Student: The target is an HPt domain-containing protein from Oceanococcus atlanticus: MAQFGEALPNKLAEIRKLHCAQANPADEALQAYYTAVHRLAGSAGSYGFRPVSEAARVLDRYLSDVIAGEKTYTPAQAEALLQDLAQSIDTRNTSPEG

The starting binder is an antibody Fv: VH: QVQLQQPGTDLVKPGASVKLSCKASGYTFIYYELHWVKQRPGQGLEWIGNILPLFDDINQNEKFKNKATLTVDKSSSTAYMHLSSLTSEDSAVYYCAIWLITGYYWGQGTTLTVSS VL: DIVMTQSQKFMSTSVGDRVSVTCKASQNVFFELAWYQQKPGQSPKALIYSASNRYSGVPDRFTGSGSGTDFTLTISDVQSEDLTEYFCEQDVGGSTTFGGGTKLEIK

Numbering runs sequentially along its heavy chain (HC) and light chain (LC). How does it sit?

Tutor: Every structure and binding effect here is computed, not measured. The binder lies across a helical face. HC E33 and HC D57 form salt bridges with target R39, HC F55 rests against target residues including E14 and A36, and HC I101 meets target Y34, S64 and I67. HC T28 hydrogen-bonds to target E28, while LC CDR3 bonds to target H38 and R57. This design is our first reference.

Student: What does LC F31W do?

Tutor: Predicted affinity is essentially unchanged. This CDR1 phenylalanine has no steady contact, whereas the larger tryptophan reaches target R57 and R61. Aromatic rings often suit arginine, but the added contact brings no clear gain, so the change is not kept.

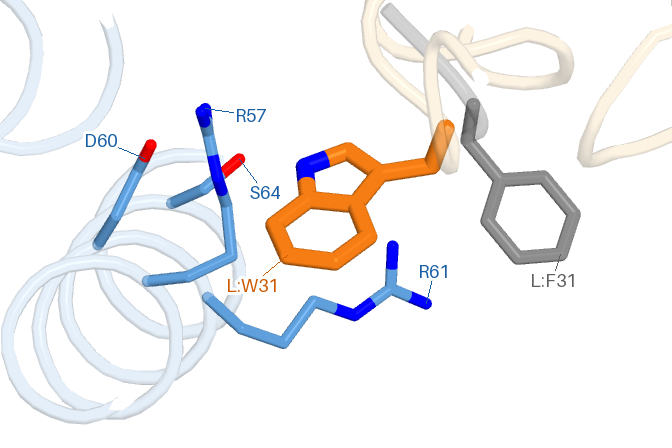
LC F31W near target R57, D60, R61 and S64, with the old side chain gray, the new one orange and the target blue. These views use one predicted model apiece and draw its polar contacts as dashes; some don't hold up in repeat predictions, and the text doesn't count them.

Student: How about HC F55L with HC I101V?

Tutor: Predicted affinity increases, and this mutant becomes the reference. In CDR2, leucine only grazes the target where phenylalanine made broad contact. In CDR3, valine still meets target Y34, S64 and I67 but loses the backbone bond to Q31. HC W99 now bonds to that glutamine and lies against target T35, while several CDR2 contacts with target R39 disappear. The smaller side chains may let the binder settle differently, though neither change can be credited alone.

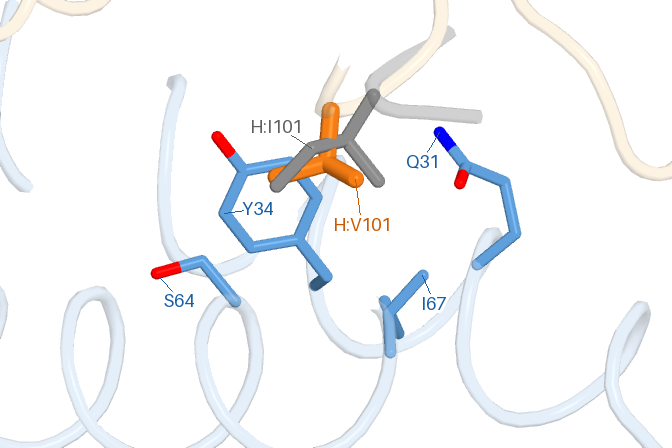
HC I101V beside target Q31, Y34, S64 and I67.

Student: And HC L100T with LC V92Y?

Tutor: There is a large decrease in predicted affinity. In HC CDR3, threonine loses leucine's faint touch on target Q31. In LC CDR3, tyrosine keeps the backbone bond to target R57 and adds side-chain contact. However, HC W99 loses its hold on target Q31 and T35 as the old CDR2 contacts with R39 return, perhaps undoing the reference's fit.

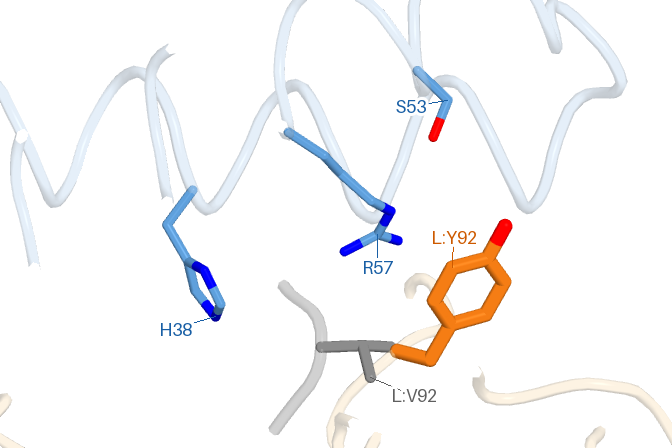
LC V92Y with target H38, S53 and R57.

Student: What happens with HC W99N and LC G93Y?

Tutor: Predicted affinity decreases sharply, and no reliable binding pose emerges. In the reference, the tryptophan covers target Y34, T35 and H38, and the CDR3 glycine bonds through its backbone to target H38 and R39. Asparagine offers much less surface, and tyrosine may crowd a close approach. Either could be responsible.

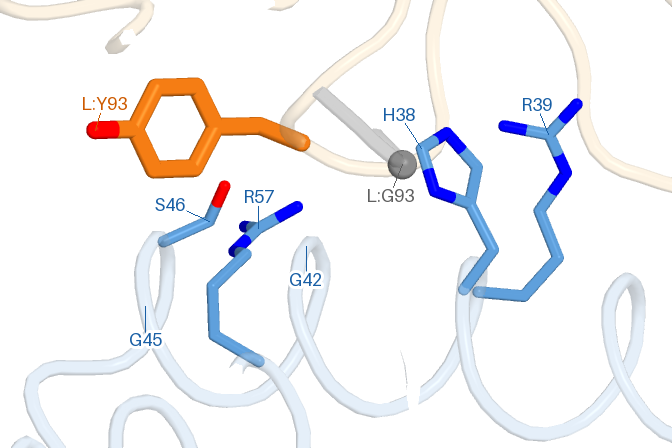
LC G93Y laid onto the reference pose, near target H38, R39, G42, G45, S46 and R57.

Student: What about LC V92Y alone?

Tutor: It too causes a large decrease in predicted affinity. The ring lies against target R57 and the backbone bond survives, but the pose shifts. HC W99 again loses target Q31 and T35, and HC V101 loses target S64. Accommodating the ring seems to cost better contacts elsewhere.

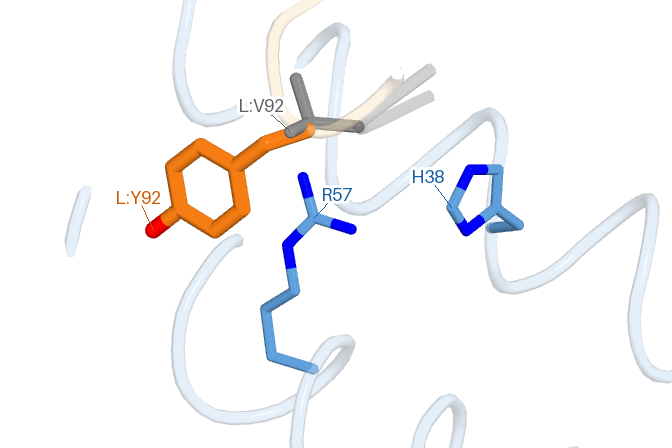
LC V92Y beside target H38 and R57.

Student: How does HC L54I with LC D91P fare?

Tutor: Predicted affinity decreases substantially. Isoleucine in HC CDR2 makes firmer contact with target L18. Proline in LC CDR3, though, loses all the aspartate's interactions: hydrogen bonds to target H38 and a salt bridge to R39. HC W99 loses contacts too. Removing that polar anchor is the likelier cause, although the changes are not separated.

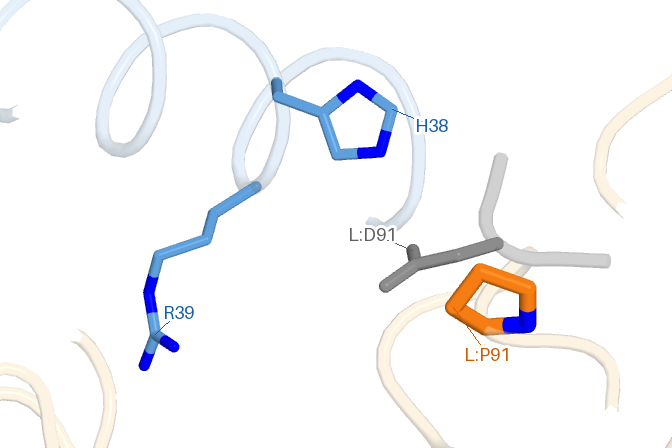
LC D91P with target H38 and R39.

Student: What do HC T28N and LC G94D give?

Tutor: A steep decrease in predicted affinity, with no dependable pose. In the reference, the CDR1 threonine hydrogen-bonds to target E28, and the CDR3 glycine skims target R39 and G42. Asparagine has a different reach, and aspartate adds bulk and charge where room may be scarce, but the blame cannot be assigned.

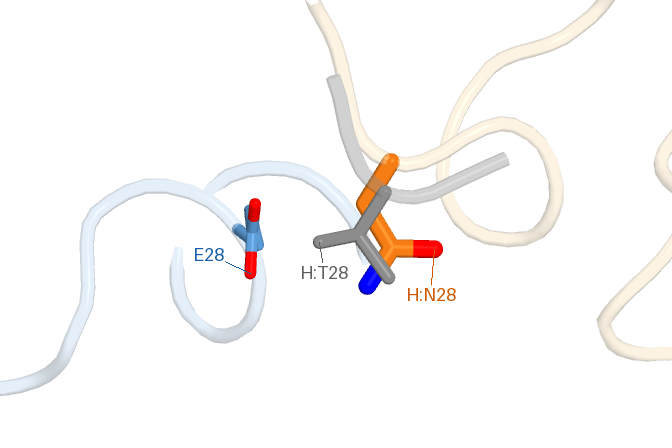
HC T28N next to target E28.

Student: And LC D91G together with LC G93Y?

Tutor: Again predicted affinity decreases greatly, and the complex cannot be placed with confidence. Both original residues bind target H38 and R39. Glycine removes the carboxylate, while tyrosine puts a ring where the backbone approaches the helix, so both could plausibly hurt.

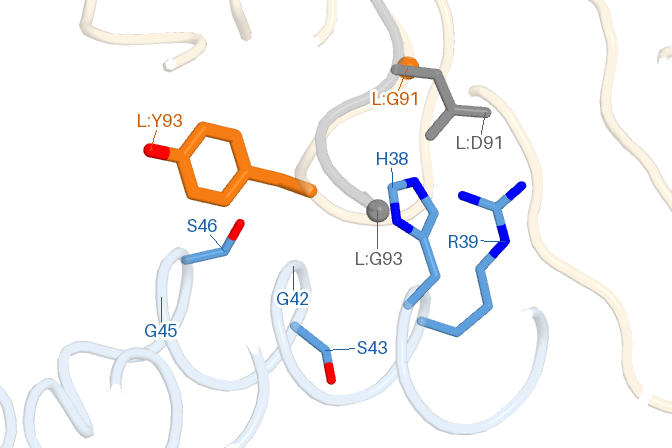
LC D91G and LC G93Y laid onto the reference pose, near target H38, R39, G42, S43, G45 and S46.

Student: What does LC G94T do by itself?

Tutor: Predicted affinity decreases by a wide margin. Threonine gains contact with target S43, but neighboring LC G93 loses its backbone bond to target H38. This suggests the loop needs glycine's small size or flexibility to lie properly against the helix.

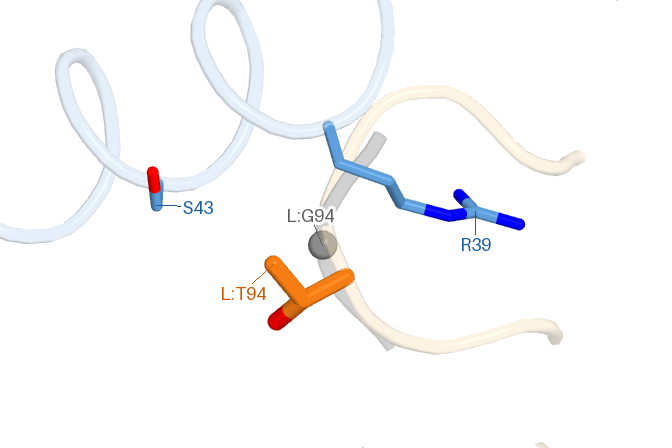
LC G94T near target R39 and S43.

Student: How about HC L54V?

Tutor: This increases predicted affinity, so it joins the reference. Leucine only brushes target L18 and A32. Valine settles against L18, and HC L55 now does too. The shorter, branched side chain may let both residues cover this hydrophobic spot.

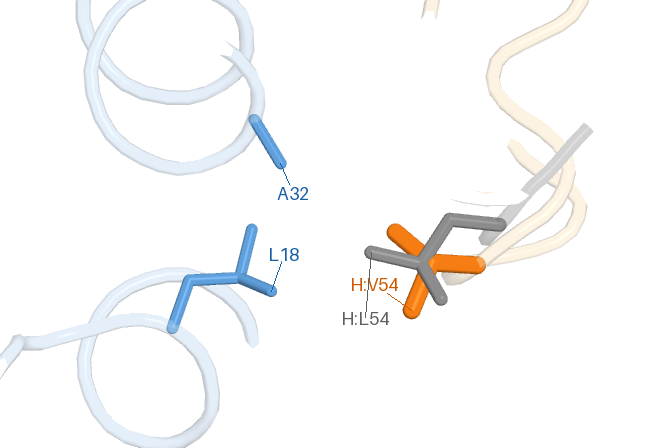
HC L54V with target L18 and A32.

Student: What about HC D57N with HC V101Y?

Tutor: Predicted affinity stays about level. In CDR2, asparagine replaces a like-charge encounter with target E14 with a hydrogen bond. Tyrosine keeps target Y34 and I67 and trades S64 for A68. The effects may be small or may cancel, and neither change is carried forward.

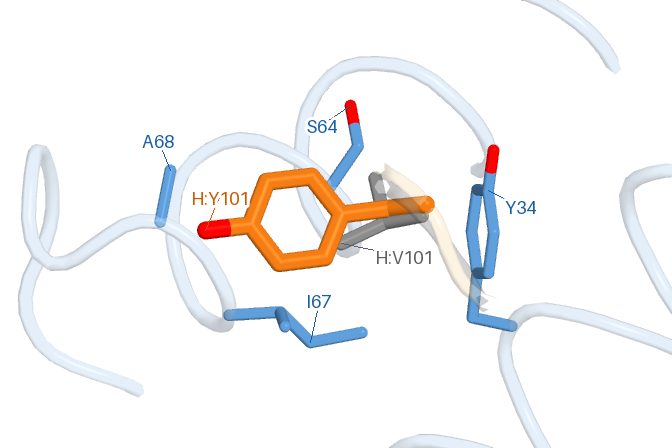
HC V101Y among target Y34, S64, I67 and A68.

Student: And HC T28I with HC V54A?

Tutor: The pair brings a large decrease in predicted affinity. Isoleucine touches target E28 but loses threonine's hydrogen bonds, and alanine no longer reaches target L18. Each removes a chemically well-matched contact, so both may contribute.

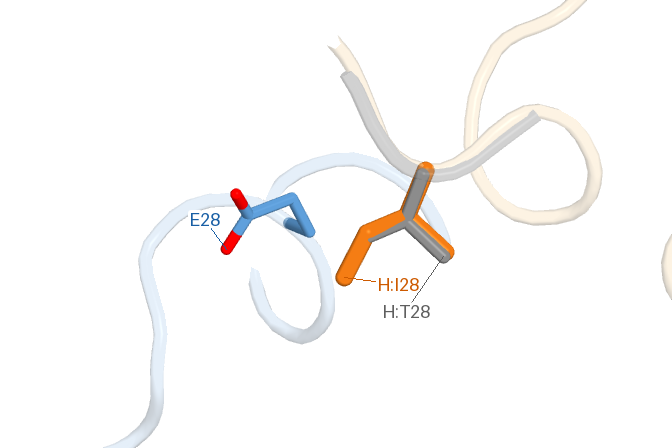
HC T28I beside target E28.

Student: What happens with LC V92Q?

Tutor: Predicted affinity hardly moves. Glutamine preserves the backbone bond to target R57, and LC E32 gains contact with target H38. A flexible side chain appears easier to accommodate here than tyrosine's ring, but the reference keeps valine.

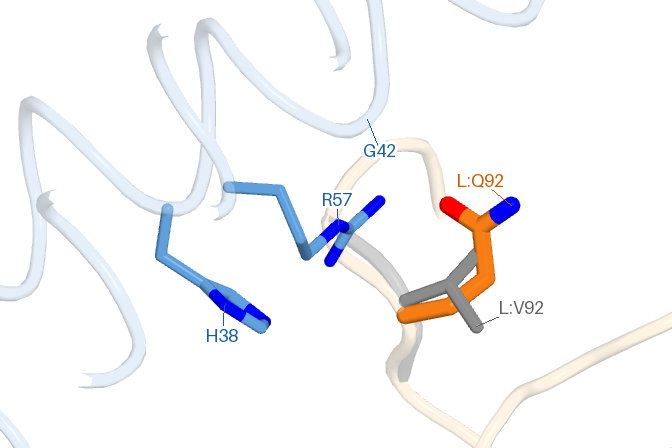
LC V92Q near target H38, G42 and R57.

Student: How do HC Y32H and HC L100I fare?

Tutor: Predicted affinity decreases markedly. In CDR1, histidine keeps tyrosine's contact with target Q31 but loses E28. Isoleucine meets Q31 more firmly than leucine, yet adjacent HC W99 loses its bond to Q31 and its contact with target Y34. Disturbing the tryptophan may be the cost, whichever change causes it.

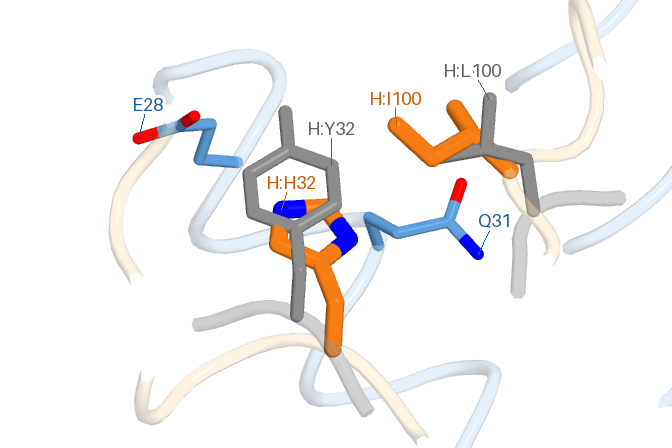
HC Y32H and HC L100I with target E28 and Q31.

Student: What about HC L100Y with LC G93T?

Tutor: The decrease in predicted affinity is large. Tyrosine rests against target Q31 and threonine against target S46, but glycine's backbone bonds to target H38 and R39 vanish, as does the one from LC D91 to H38. The new contacts seem a poor exchange for those bonds, though neither change is isolated.

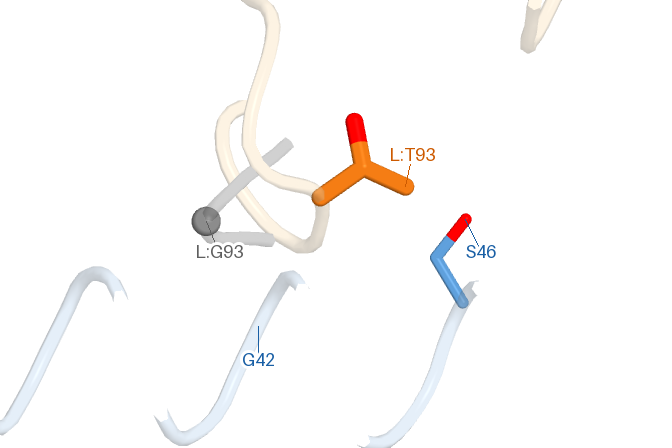
LC G93T near target G42 and S46, with the reference binder laid onto the mutant's pose.

Student: And HC E33R with HC L52D?

Tutor: Predicted affinity decreases heavily, leaving no credible pose. The CDR1 glutamate forms a salt bridge with target R39, which arginine would be expected to repel. In CDR2, aspartate puts a charge where leucine lightly touches target A32 and T35. Either could disrupt the fit.

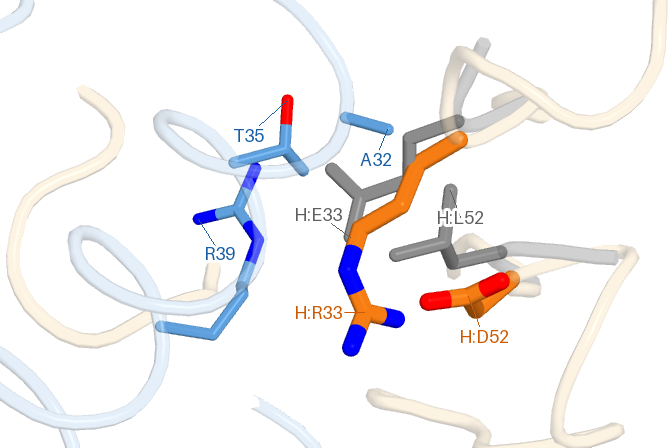
HC E33R and HC L52D laid onto the reference pose, near target A32, T35 and R39.

Student: What does LC V92Y do now that the reference carries HC L54V?

Tutor: It decreases predicted affinity, though less severely than before. Tyrosine again lies against target R57, and LC G94 gains a backbone bond to target S46. But LC D91 loses a hydrogen bond to target H38, and LC G93 loses its bonds to H38 and R39. The ring apparently displaces its own loop.

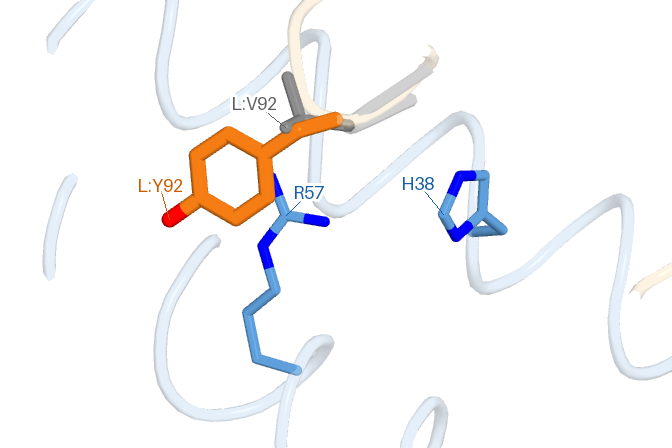
LC V92Y alongside target H38 and R57.

Student: Which design comes out best?

Tutor: The one carrying HC L54V, HC F55L and HC I101V, with a confidently modelled interface and far higher predicted affinity than the start: VH: QVQLQQPGTDLVKPGASVKLSCKASGYTFIYYELHWVKQRPGQGLEWIGNILPVLDDINQNEKFKNKATLTVDKSSSTAYMHLSSLTSEDSAVYYCAIWLVTGYYWGQGTTLTVSS VL: DIVMTQSQKFMSTSVGDRVSVTCKASQNVFFELAWYQQKPGQSPKALIYSASNRYSGVPDRFTGSGSGTDFTLTISDVQSEDLTEYFCEQDVGGSTTFGGGTKLEIK

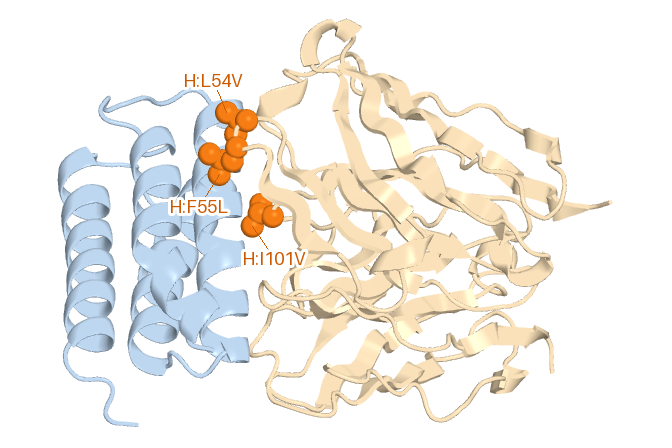
The whole final complex, with the target pale blue, the binder pale orange and side chains that differ from the start as orange spheres.

Student: So what does this target want from a binder?

Tutor: The predictions favor a polar grip on target H38 and R39, supplied by acidic HC E33 and LC D91 and the backbone of LC G93, with glycine at LC 94 as well. Beside it, they favor the large ring of HC W99 over target Y34, T35 and H38, and HC T28 and HC Y32 at target E28. Modest hydrophobic side chains suit the flanks: HC V54 and HC L55 at target L18, and HC V101 at target Y34, S64 and I67. Only HC 54, LC 31, LC 92 and LC 94 are changed singly, so the other preferences are less certain.

The predictions argue against tyrosine at LC 92, side chains on those two glycines, and removing the acids facing target R39. Extra contact is best avoided when it costs the LC CDR3 hydrogen bonds or unseats HC W99.